# Fitting a minibinder to a GntR-type helix-turn-helix domain

The surface this binder covers is mostly helical, with an exposed isoleucine, leucine and histidine, and it extends onto strands and a loop bearing lysine and arginine. It belongs to an HTH gntR-type domain-containing protein from the Terrabacteria group.

Target sequence: MSGTVHPDNKPLFIQIKEKIEDQIVNDLLLEGEQVPSTTQLSQFYKINHITVLKGINLLVDAGLIYKKRGVGMFVAEGAKEMLLRTRKSAFAEHYVVPMVQEADKLGLSTDELFQIITQLKGSDPHES

The 93-residue minibinder meets this surface mainly through its third and fourth helices.

Starting sequence: SPGYEAPLRTLFAIFSRYIGGLEDAFAYIARLFRSRRPADAQRALNILNDLYRAFLEETGEKDPDAIDDAEDALVELQKYADEVAAEDARRRQ

Co-folded model of the target and the binder:
Amino acid sequence: MSGTVHPDNKPLFIQIKEKIEDQIVNDLLLEGEQVPSTTQLSQFYKINHITVLKGINLLVDAGLIYKKRGVGMFVAEGAKEMLLRTRKSAFAEHYVVPMVQEADKLGLSTDELFQIITQLKGSDPHES
Amino acid sequence: SPGYEAPLRTLFAIFSRYIGGLEDAFAYIARLFRSRRPADAQRALNILNDLYRAFLEETGEKDPDAIDDAEDALVELQKYADEVAAEDARRRQ
């Protein structure tokens, strides 16, 4: 069911960058593995080539992927570790602060918050 | 960061191996970039996107070195357009 407003309507080139990052973090693109070409990404996501190139260039500039001339683009050594380190360092600001702010508005106590968190992770708390 | 002239010349050389009659289009694109207005730079990139797609269709993706060189030049022009937009934003403050 579509028809809801996206809560975060980011620029398309950022969305491309994040989709590739998520594939790296989730082991769908492994270190040393070839990244889909600009044309493949453009066709799959229905986004023009220059917008895809902009998103890709952010990944190249960050050292998460690299180009081999005439061959294609590849996931850099250490890319997943770098992404996880960056995401963990930003986690409090991007997710925990807004969560705590909303919980304060709703009158949720710290104990109630921890209970919610435990239930969500605790479908299987031993897998964390 | 570099200007627009060198990457645009590179694209002209590459695309012209596969598409004829691009002189006027590239002269217009050069004027758009030279204006240093953000809307003109974006229009130039939109035209280049259409030409790049035509170039890919003509090559059948059988010239990977040319594809790599074209993509590098397009990234340089995207960076130029970003700098144009940032400069314009600073002038409005």

All structures and binding effects here come from computation and await testing in the laboratory. Each design is compared with the parent sequence, meaning the best one so far. Residues are the binder's unless identified as the target's.

## 1. D40E+D65E

Is predicted binding tighter or looser after D40E+D65E? Asp40 in helix 3 makes no lasting contact, while Asp65 in helix 4 rests against target Arg69.

Tighter. Glu65 adds a salt bridge to that arginine, plausibly because its extra carbon brings the acid within reach. Glu40 stays out of the interface, though a contribution cannot be excluded. Both substitutions enter the parent sequence.

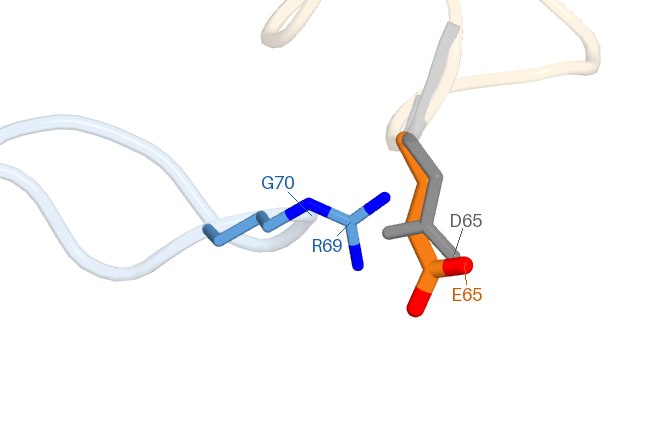
D65E beside target Arg69 and Gly70, with the old side chain gray, the new one orange and target residues blue. Throughout, dashed lines are the polar contacts of just the one model drawn; the discussion ignores those that don't recur across predictions.

## 2. D69N+E71L

Would D69N+E71L make the binder better? In helix 4, Asp69 forms a salt bridge with target Arg69, and Glu71 hydrogen-bonds to target Thr38 while touching target Leu53.

Probably not; it looks far worse. No reliable binding arrangement emerges. Removing two acids may weaken attraction to this basic surface, and leucine cannot supply the hydrogen bond.

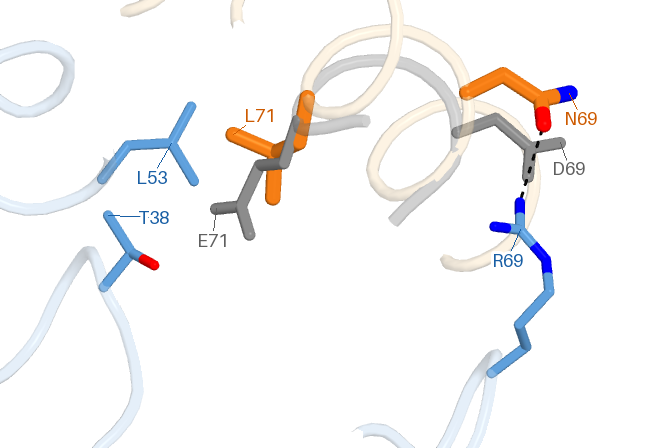
E71L and D69N with target Thr38, Leu53 and Arg69.

## 3. L45M+E71L

What is the expected affinity change for L45M+E71L? Leu45 in helix 3 lies against target Ile50, and Glu71 spans target Thr38 and Leu53.

A large decrease, with the binder's placement uncertain. This second failure involving Leu71 casts suspicion on the loss of glutamate, although Met45 may share the blame.

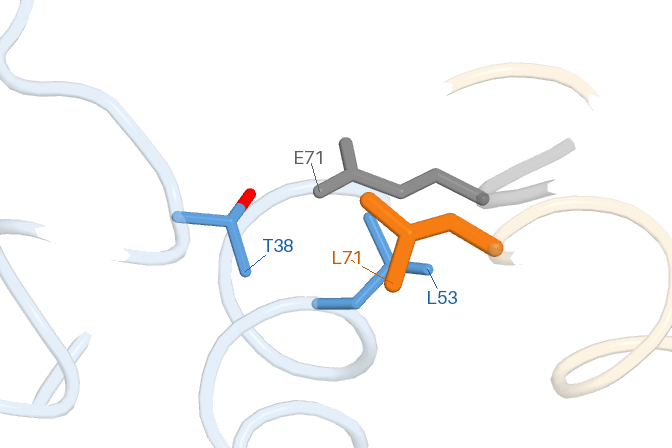
E71L near target Thr38 and Leu53.

## 4. L56T+E71R

Should binding be tighter or looser after L56T+E71R? Leu56 in helix 3 touches target His49, and Glu71 hydrogen-bonds to target Thr38.

Much looser, by prediction, and the new contacts cannot be trusted. Threonine offers less nonpolar surface, while arginine may be repelled by nearby target Lys67.

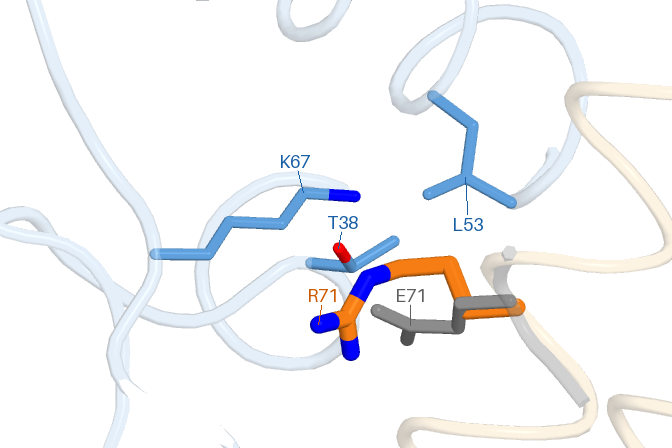
E71R overlaid on the parent's pose, with target Thr38, Leu53 and Lys67.

## 5. N49D+E71W

Does N49D+E71W improve the binder? Asn49 in helix 3 hydrogen-bonds to the backbone of target His49 and Ile50, and Glu71 to target Thr38.

Probably not; it looks much worse. Asp49 keeps its backbone bonds. Trp71 spreads over target Thr38, Leu53, Ile56, Lys67 and Met73, but loses the hydrogen bond, and the salt bridges from Glu65 and Lys79 disappear. The bulky ring may push helix 4 out of position.

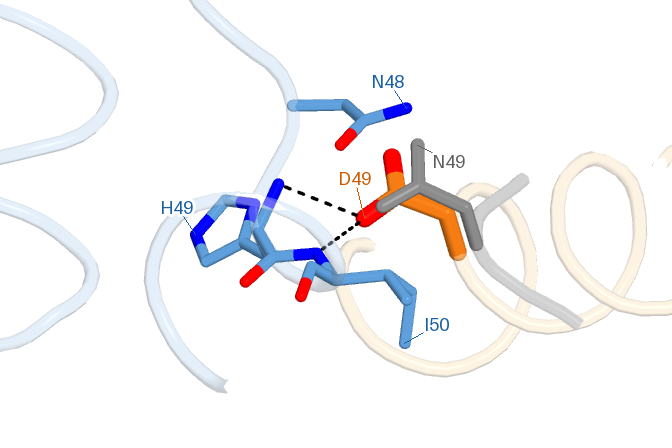
N49D with target Asn48, His49 and Ile50.

## 6. L45Y+K79I

How is affinity expected to change with L45Y+K79I? Leu45 contacts target Ile50, and Lys79 in helix 4 pairs with target Asp61.

It falls sharply. Tyr45 still meets target Ile50, but Ile79 only grazes target Asn57. The missing salt bridge is a plausible cause, though the larger tyrosine could also fit poorly.

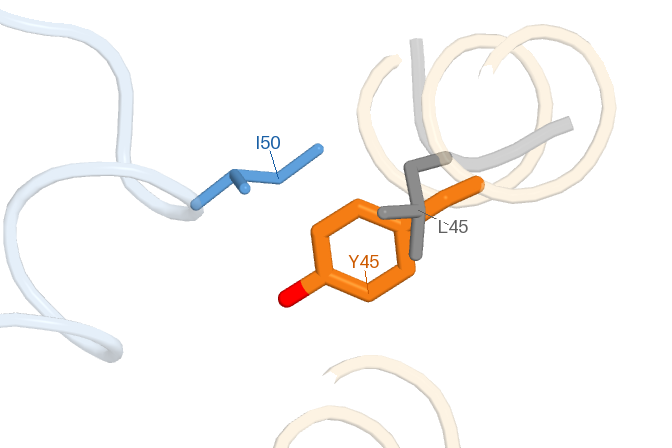
L45Y beside target Ile50.

## 7. L45E+L74A

Does modelled binding tighten or loosen after L45E+L74A? Both leucines touch target Ile50, and Leu74 in helix 4 also meets target Leu53.

It loosens. Glu45 hardly reaches target Ile50, and Ala74 only brushes target Leu53. Other contacts rearrange, with Glu71 gaining a salt bridge and Lys79 losing one. Poorer coverage of the nonpolar patch probably accounts for the decline.

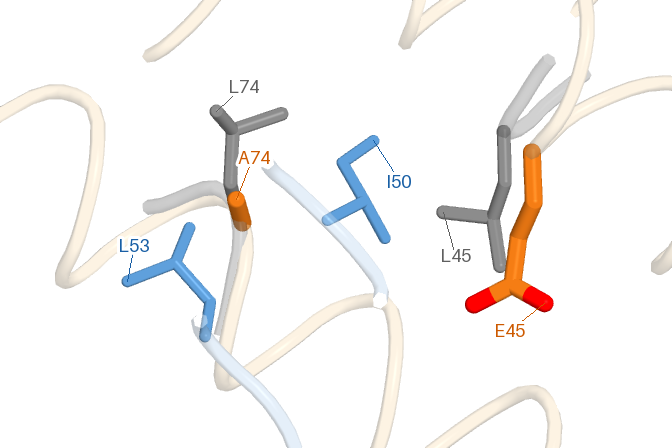
L74A and L45E with target Ile50 and Leu53.

## 8. L45I+L56K

Would L45I+L56K give a better binder? Leu45 and Leu56 rest on target Ile50 and His49, respectively.

Probably not; it looks far worse. The binder finds no convincing position, so contacts cannot explain the result. Either a charge at 56 or a side chain branching close to the backbone at 45 might unsettle helix 3.

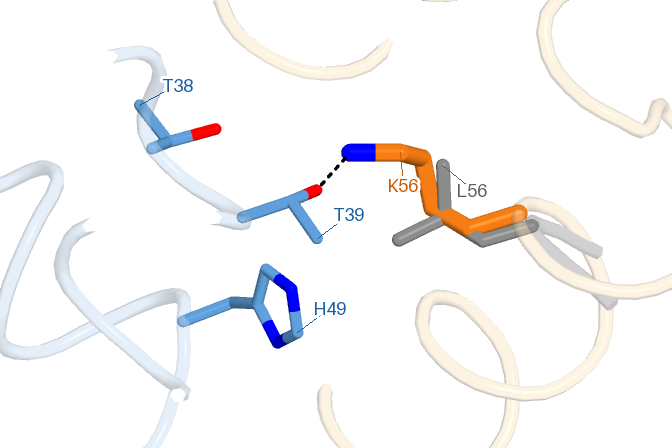
L56K near target Thr38, Thr39 and His49.

## 9. L45I+L56A

What affinity change is predicted for L45I+L56A? The same two leucines, against target Ile50 and His49, are replaced.

A large decrease. Ile45 keeps its contact, whereas Ala56 makes no lasting one. Alanine is probably too short to cover the histidine, but L45I appears in both this design and the previous one and cannot be cleared.

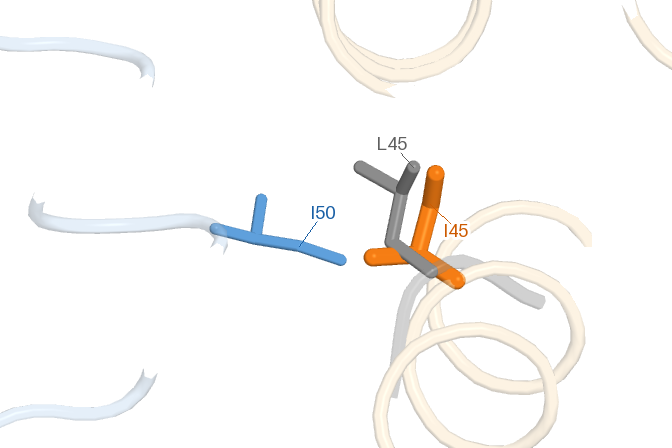
L45I beside target Ile50.

## 10. N49S+Y52I

Tighter or looser binding after N49S+Y52I? Asn49 touches target Asn48 and Ile50 and bonds to the target backbone, while Tyr52 in helix 3 leans on target His49.

Neither, really: predicted binding is about the same, and the parent sequence stays. Ser49 loses the backbone bonds but still touches target Ile50, and Ile52 retains the histidine contact. New contacts may compensate, as Glu71 hydrogen-bonds to target His49 and Gln78 reaches target Ile50.

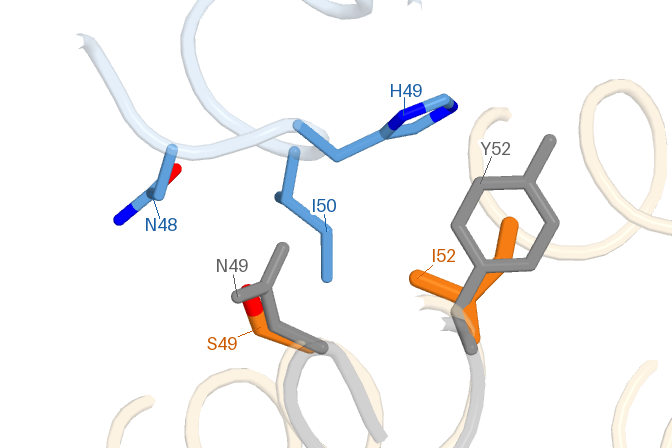
N49S and Y52I with target Asn48, His49 and Ile50.

## 11. E65K+D82V

Is the binder better with E65K+D82V? Near opposite ends of helix 4, Glu65 and Asp82 form salt bridges with target Arg69 and Lys54, respectively.

Probably not; it looks much worse. Lys65 and Val82 scarcely reach those partners, and Lys79 loses its bridge too. Asp72 picks up target Arg69, but that seems too little to replace the lost charge pairs.

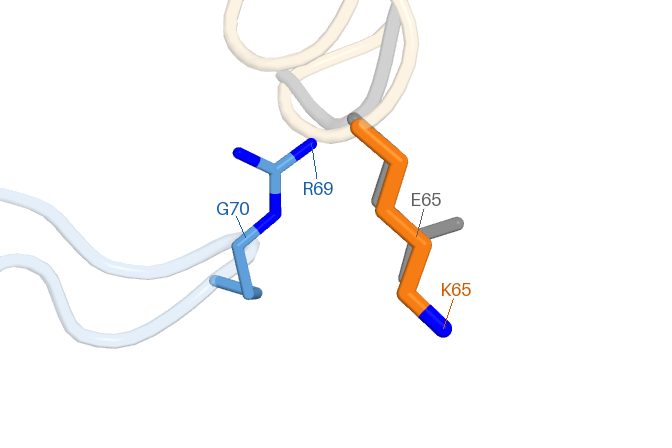
E65K near target Arg69 and Gly70.

## 12. E71K+D82R

What is the expected effect of E71K+D82R on affinity? Glu71 bonds to target Thr38, and Asp82 pairs with target Lys54.

A steep drop, with no dependable model of the complex. Reversing both charges probably sets helix 4 at odds with the target's lysines.

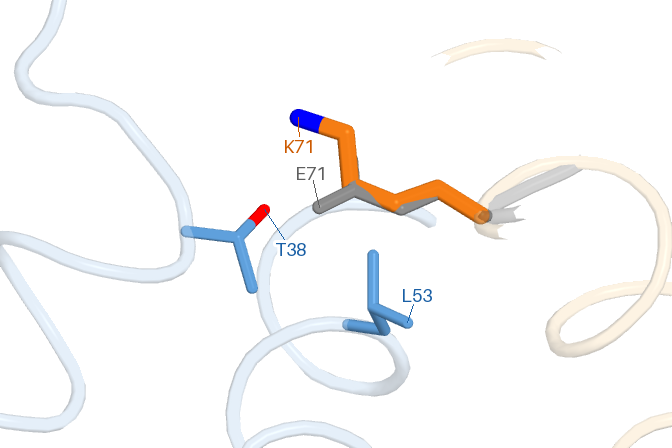
E71K overlaid on the parent's pose, with target Thr38 and Leu53.

## 13. R53E+Q78L

Is computed binding tighter or looser after R53E+Q78L? Arg53 in helix 3 only skims target His49, and Gln78 in helix 4 lies against target Lys54.

Tighter. Glu53 meets the histidine and hydrogen-bonds to it, while Leu78 nestles among target Ile50, Leu53 and Lys54. Glu71 loses its packing against target Thr38 but keeps the hydrogen bond. The new polar bond, greater nonpolar burial or both could explain the gain. Both substitutions join the parent sequence.

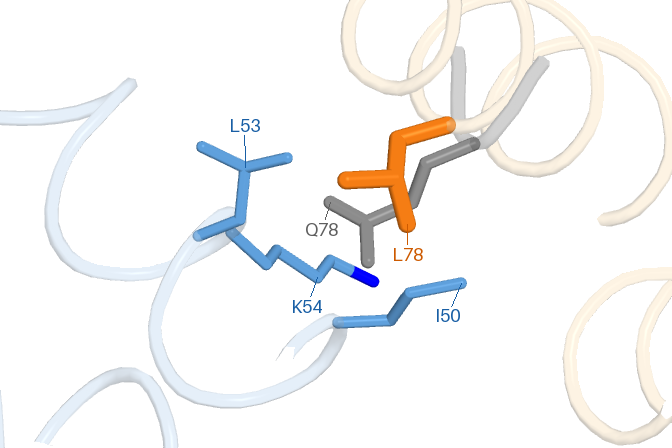
Q78L with target Ile50, Leu53 and Lys54.

## 14. Y52Q+V75L

Would Y52Q+V75L improve the design? Tyr52 touches target His49, and Val75 in helix 4 sits against target Leu53 and Asn57.

Probably not; it looks worse. Gln52 hydrogen-bonds to the histidine while Glu53 loses hold of it, suggesting competition for one partner. Leu75 keeps valine's contacts, but its bulk may explain why Lys79 parts from target Asp61.

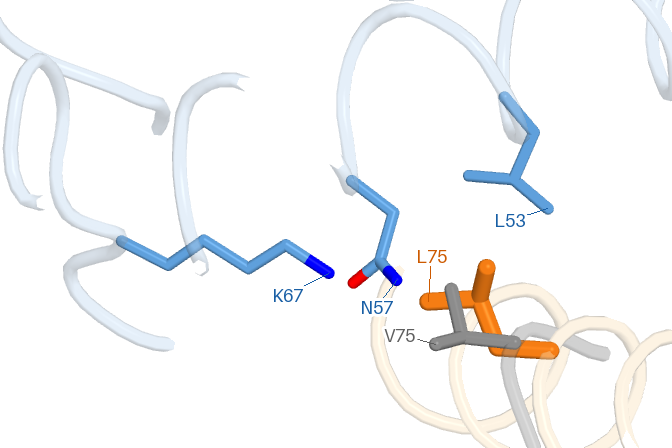
V75L near target Leu53, Asn57 and Lys67.

## 15. Y52H+E71H

What happens to predicted affinity with Y52H+E71H? Tyr52 rests on target His49, and Glu71 bonds to target Thr38 while touching target Leu53.

It decreases. Both new histidines preserve the packing, but the hydrogen bond and negative charge at 71 are gone. That loss is a likely cause, consistent with the poor showing of every other design replacing Glu71.

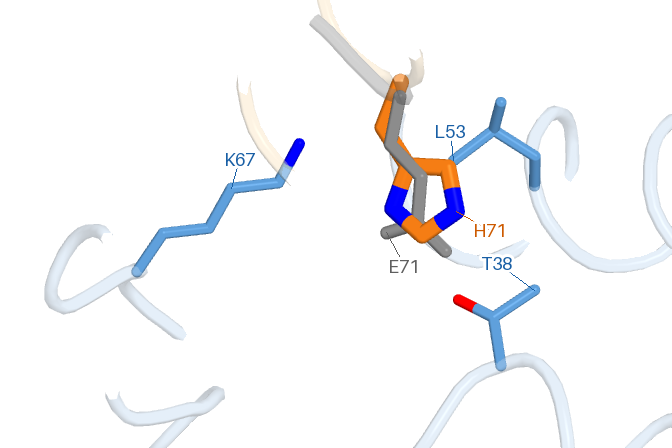
E71H with target Thr38, Leu53 and Lys67.

## 16. L56V+D68P

Does L56V+D68P tighten or loosen binding? Leu56 meets target His49, while Asp68 in helix 4 touches target Arg69 and hydrogen-bonds to the backbone of target Gly70.

It is predicted to loosen it greatly. Val56 leaves the histidine and only grazes target Thr39. Pro68 cannot make the hydrogen bond and may distort the helix, which could explain why Glu65 also lets go of target Arg69.

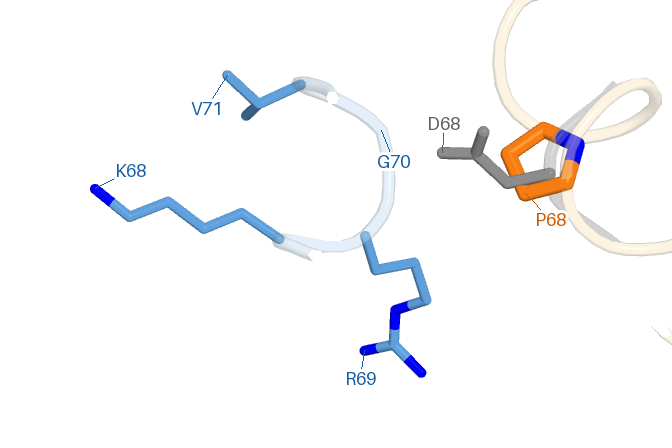
D68P beside target Lys68, Arg69, Gly70 and Val71.

## 17. D68G+L78R

Would D68G+L78R make the binder better? Asp68 holds the target loop at Arg69 and Gly70, and Leu78 covers target Ile50, Leu53 and Lys54.

Probably not; it looks far worse, and where it would sit is unclear. Glycine removes the bonding side chain and may loosen the helix, while arginine would bring positive charge to a nonpolar patch bordered by lysine.

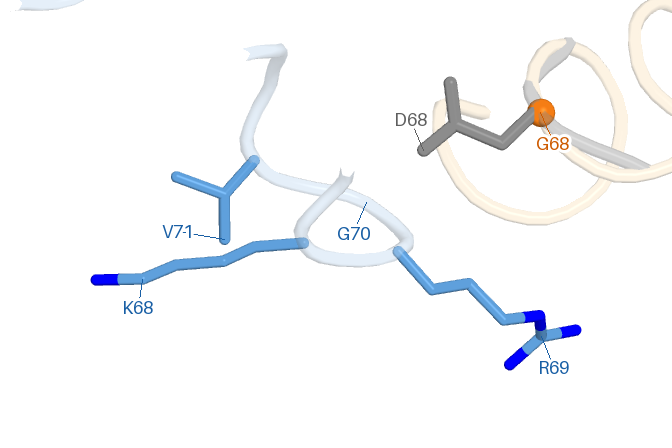
D68G overlaid on the parent's pose, with target Lys68, Arg69, Gly70 and Val71.

## 18. E53N+L78N

What affinity change is expected from E53N+L78N? Glu53 bonds to target His49, and Leu78 contacts target Ile50, Leu53 and Lys54.

A decrease. Asn53 makes no lasting contact, and Asn78 trades leucine's packing for a hydrogen bond to the backbone of target Ile50. Asparagine seems too short at the first site and too polar at the second, though the effects are not separated.

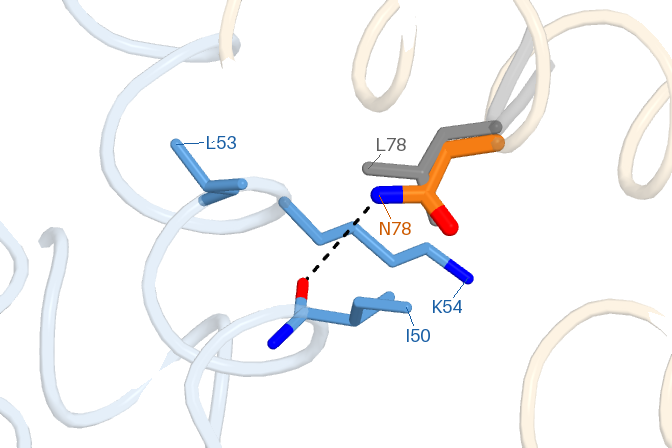
L78N with target Ile50, Leu53 and Lys54.

## 19. L56I+L74F

Is modelled binding tighter or looser with L56I+L74F? Leu56 touches target His49, and Leu74 touches target Leu53.

Looser. Phe74 reaches both target Ile50 and Leu53, but Ile56 slips off the histidine and merely brushes target Thr39. Glu71 gains a salt bridge to target Lys67 as Lys79 loses its own. The added contacts apparently fail to offset the losses.

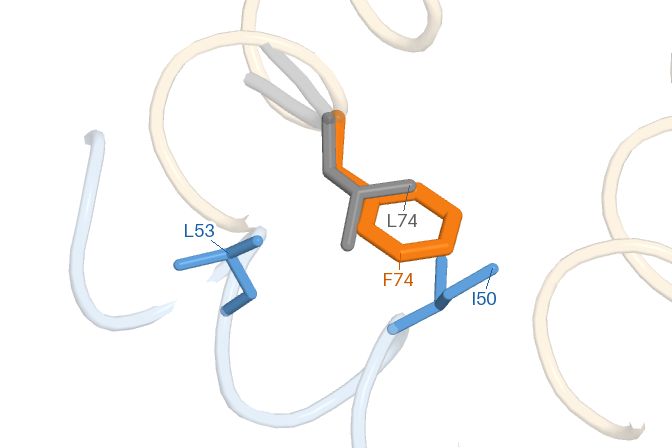
L74F beside target Ile50 and Leu53.

## What does this target want from a binder?

The best overall is design 13, which carries D40E+R53E+D65E+Q78L. It is predicted to be far better than the start, with a confidently modelled interface.

Final sequence: SPGYEAPLRTLFAIFSRYIGGLEDAFAYIARLFRSRRPAEAQRALNILNDLYEAFLEETGEKDPEAIDDAEDALVELLKYADEVAAEDARRRQ

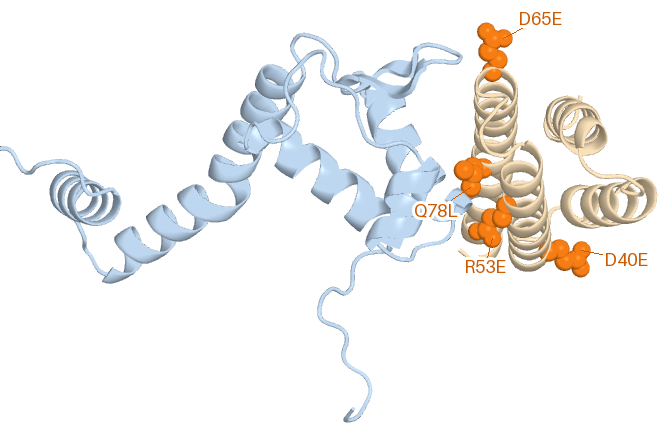
The whole final complex, with the target pale blue, the binder pale orange and side chains that differ from the start as orange spheres.

The predictions favor an acidic helix 4 facing the target's basic residues: Glu65 and Asp69 for target Arg69, Asp72 for target Lys67, and Asp82 for target Lys54. Lys79 supplies the opposite charge for target Asp61, while Asp68 and Glu71 hydrogen-bond to target Gly70 and Thr38. Among these polar anchors, medium-sized nonpolar side chains at 74, 75 and 78 cover the patch around target Ile50 and Leu53.

On helix 3, the favored arrangement surrounds target His49 with Tyr52, Leu56 and a hydrogen-bonding Glu53, and retains Leu45. Positions 49 and 52 show some latitude, accepting serine and isoleucine together.

Because substitutions come in pairs, advice on any single position is an inference. Within that limit, the predictions argue against replacing Glu71 or Leu56, removing or reversing interface charges, putting proline or glycine at 68, and exchanging the contact leucines for small or polar residues.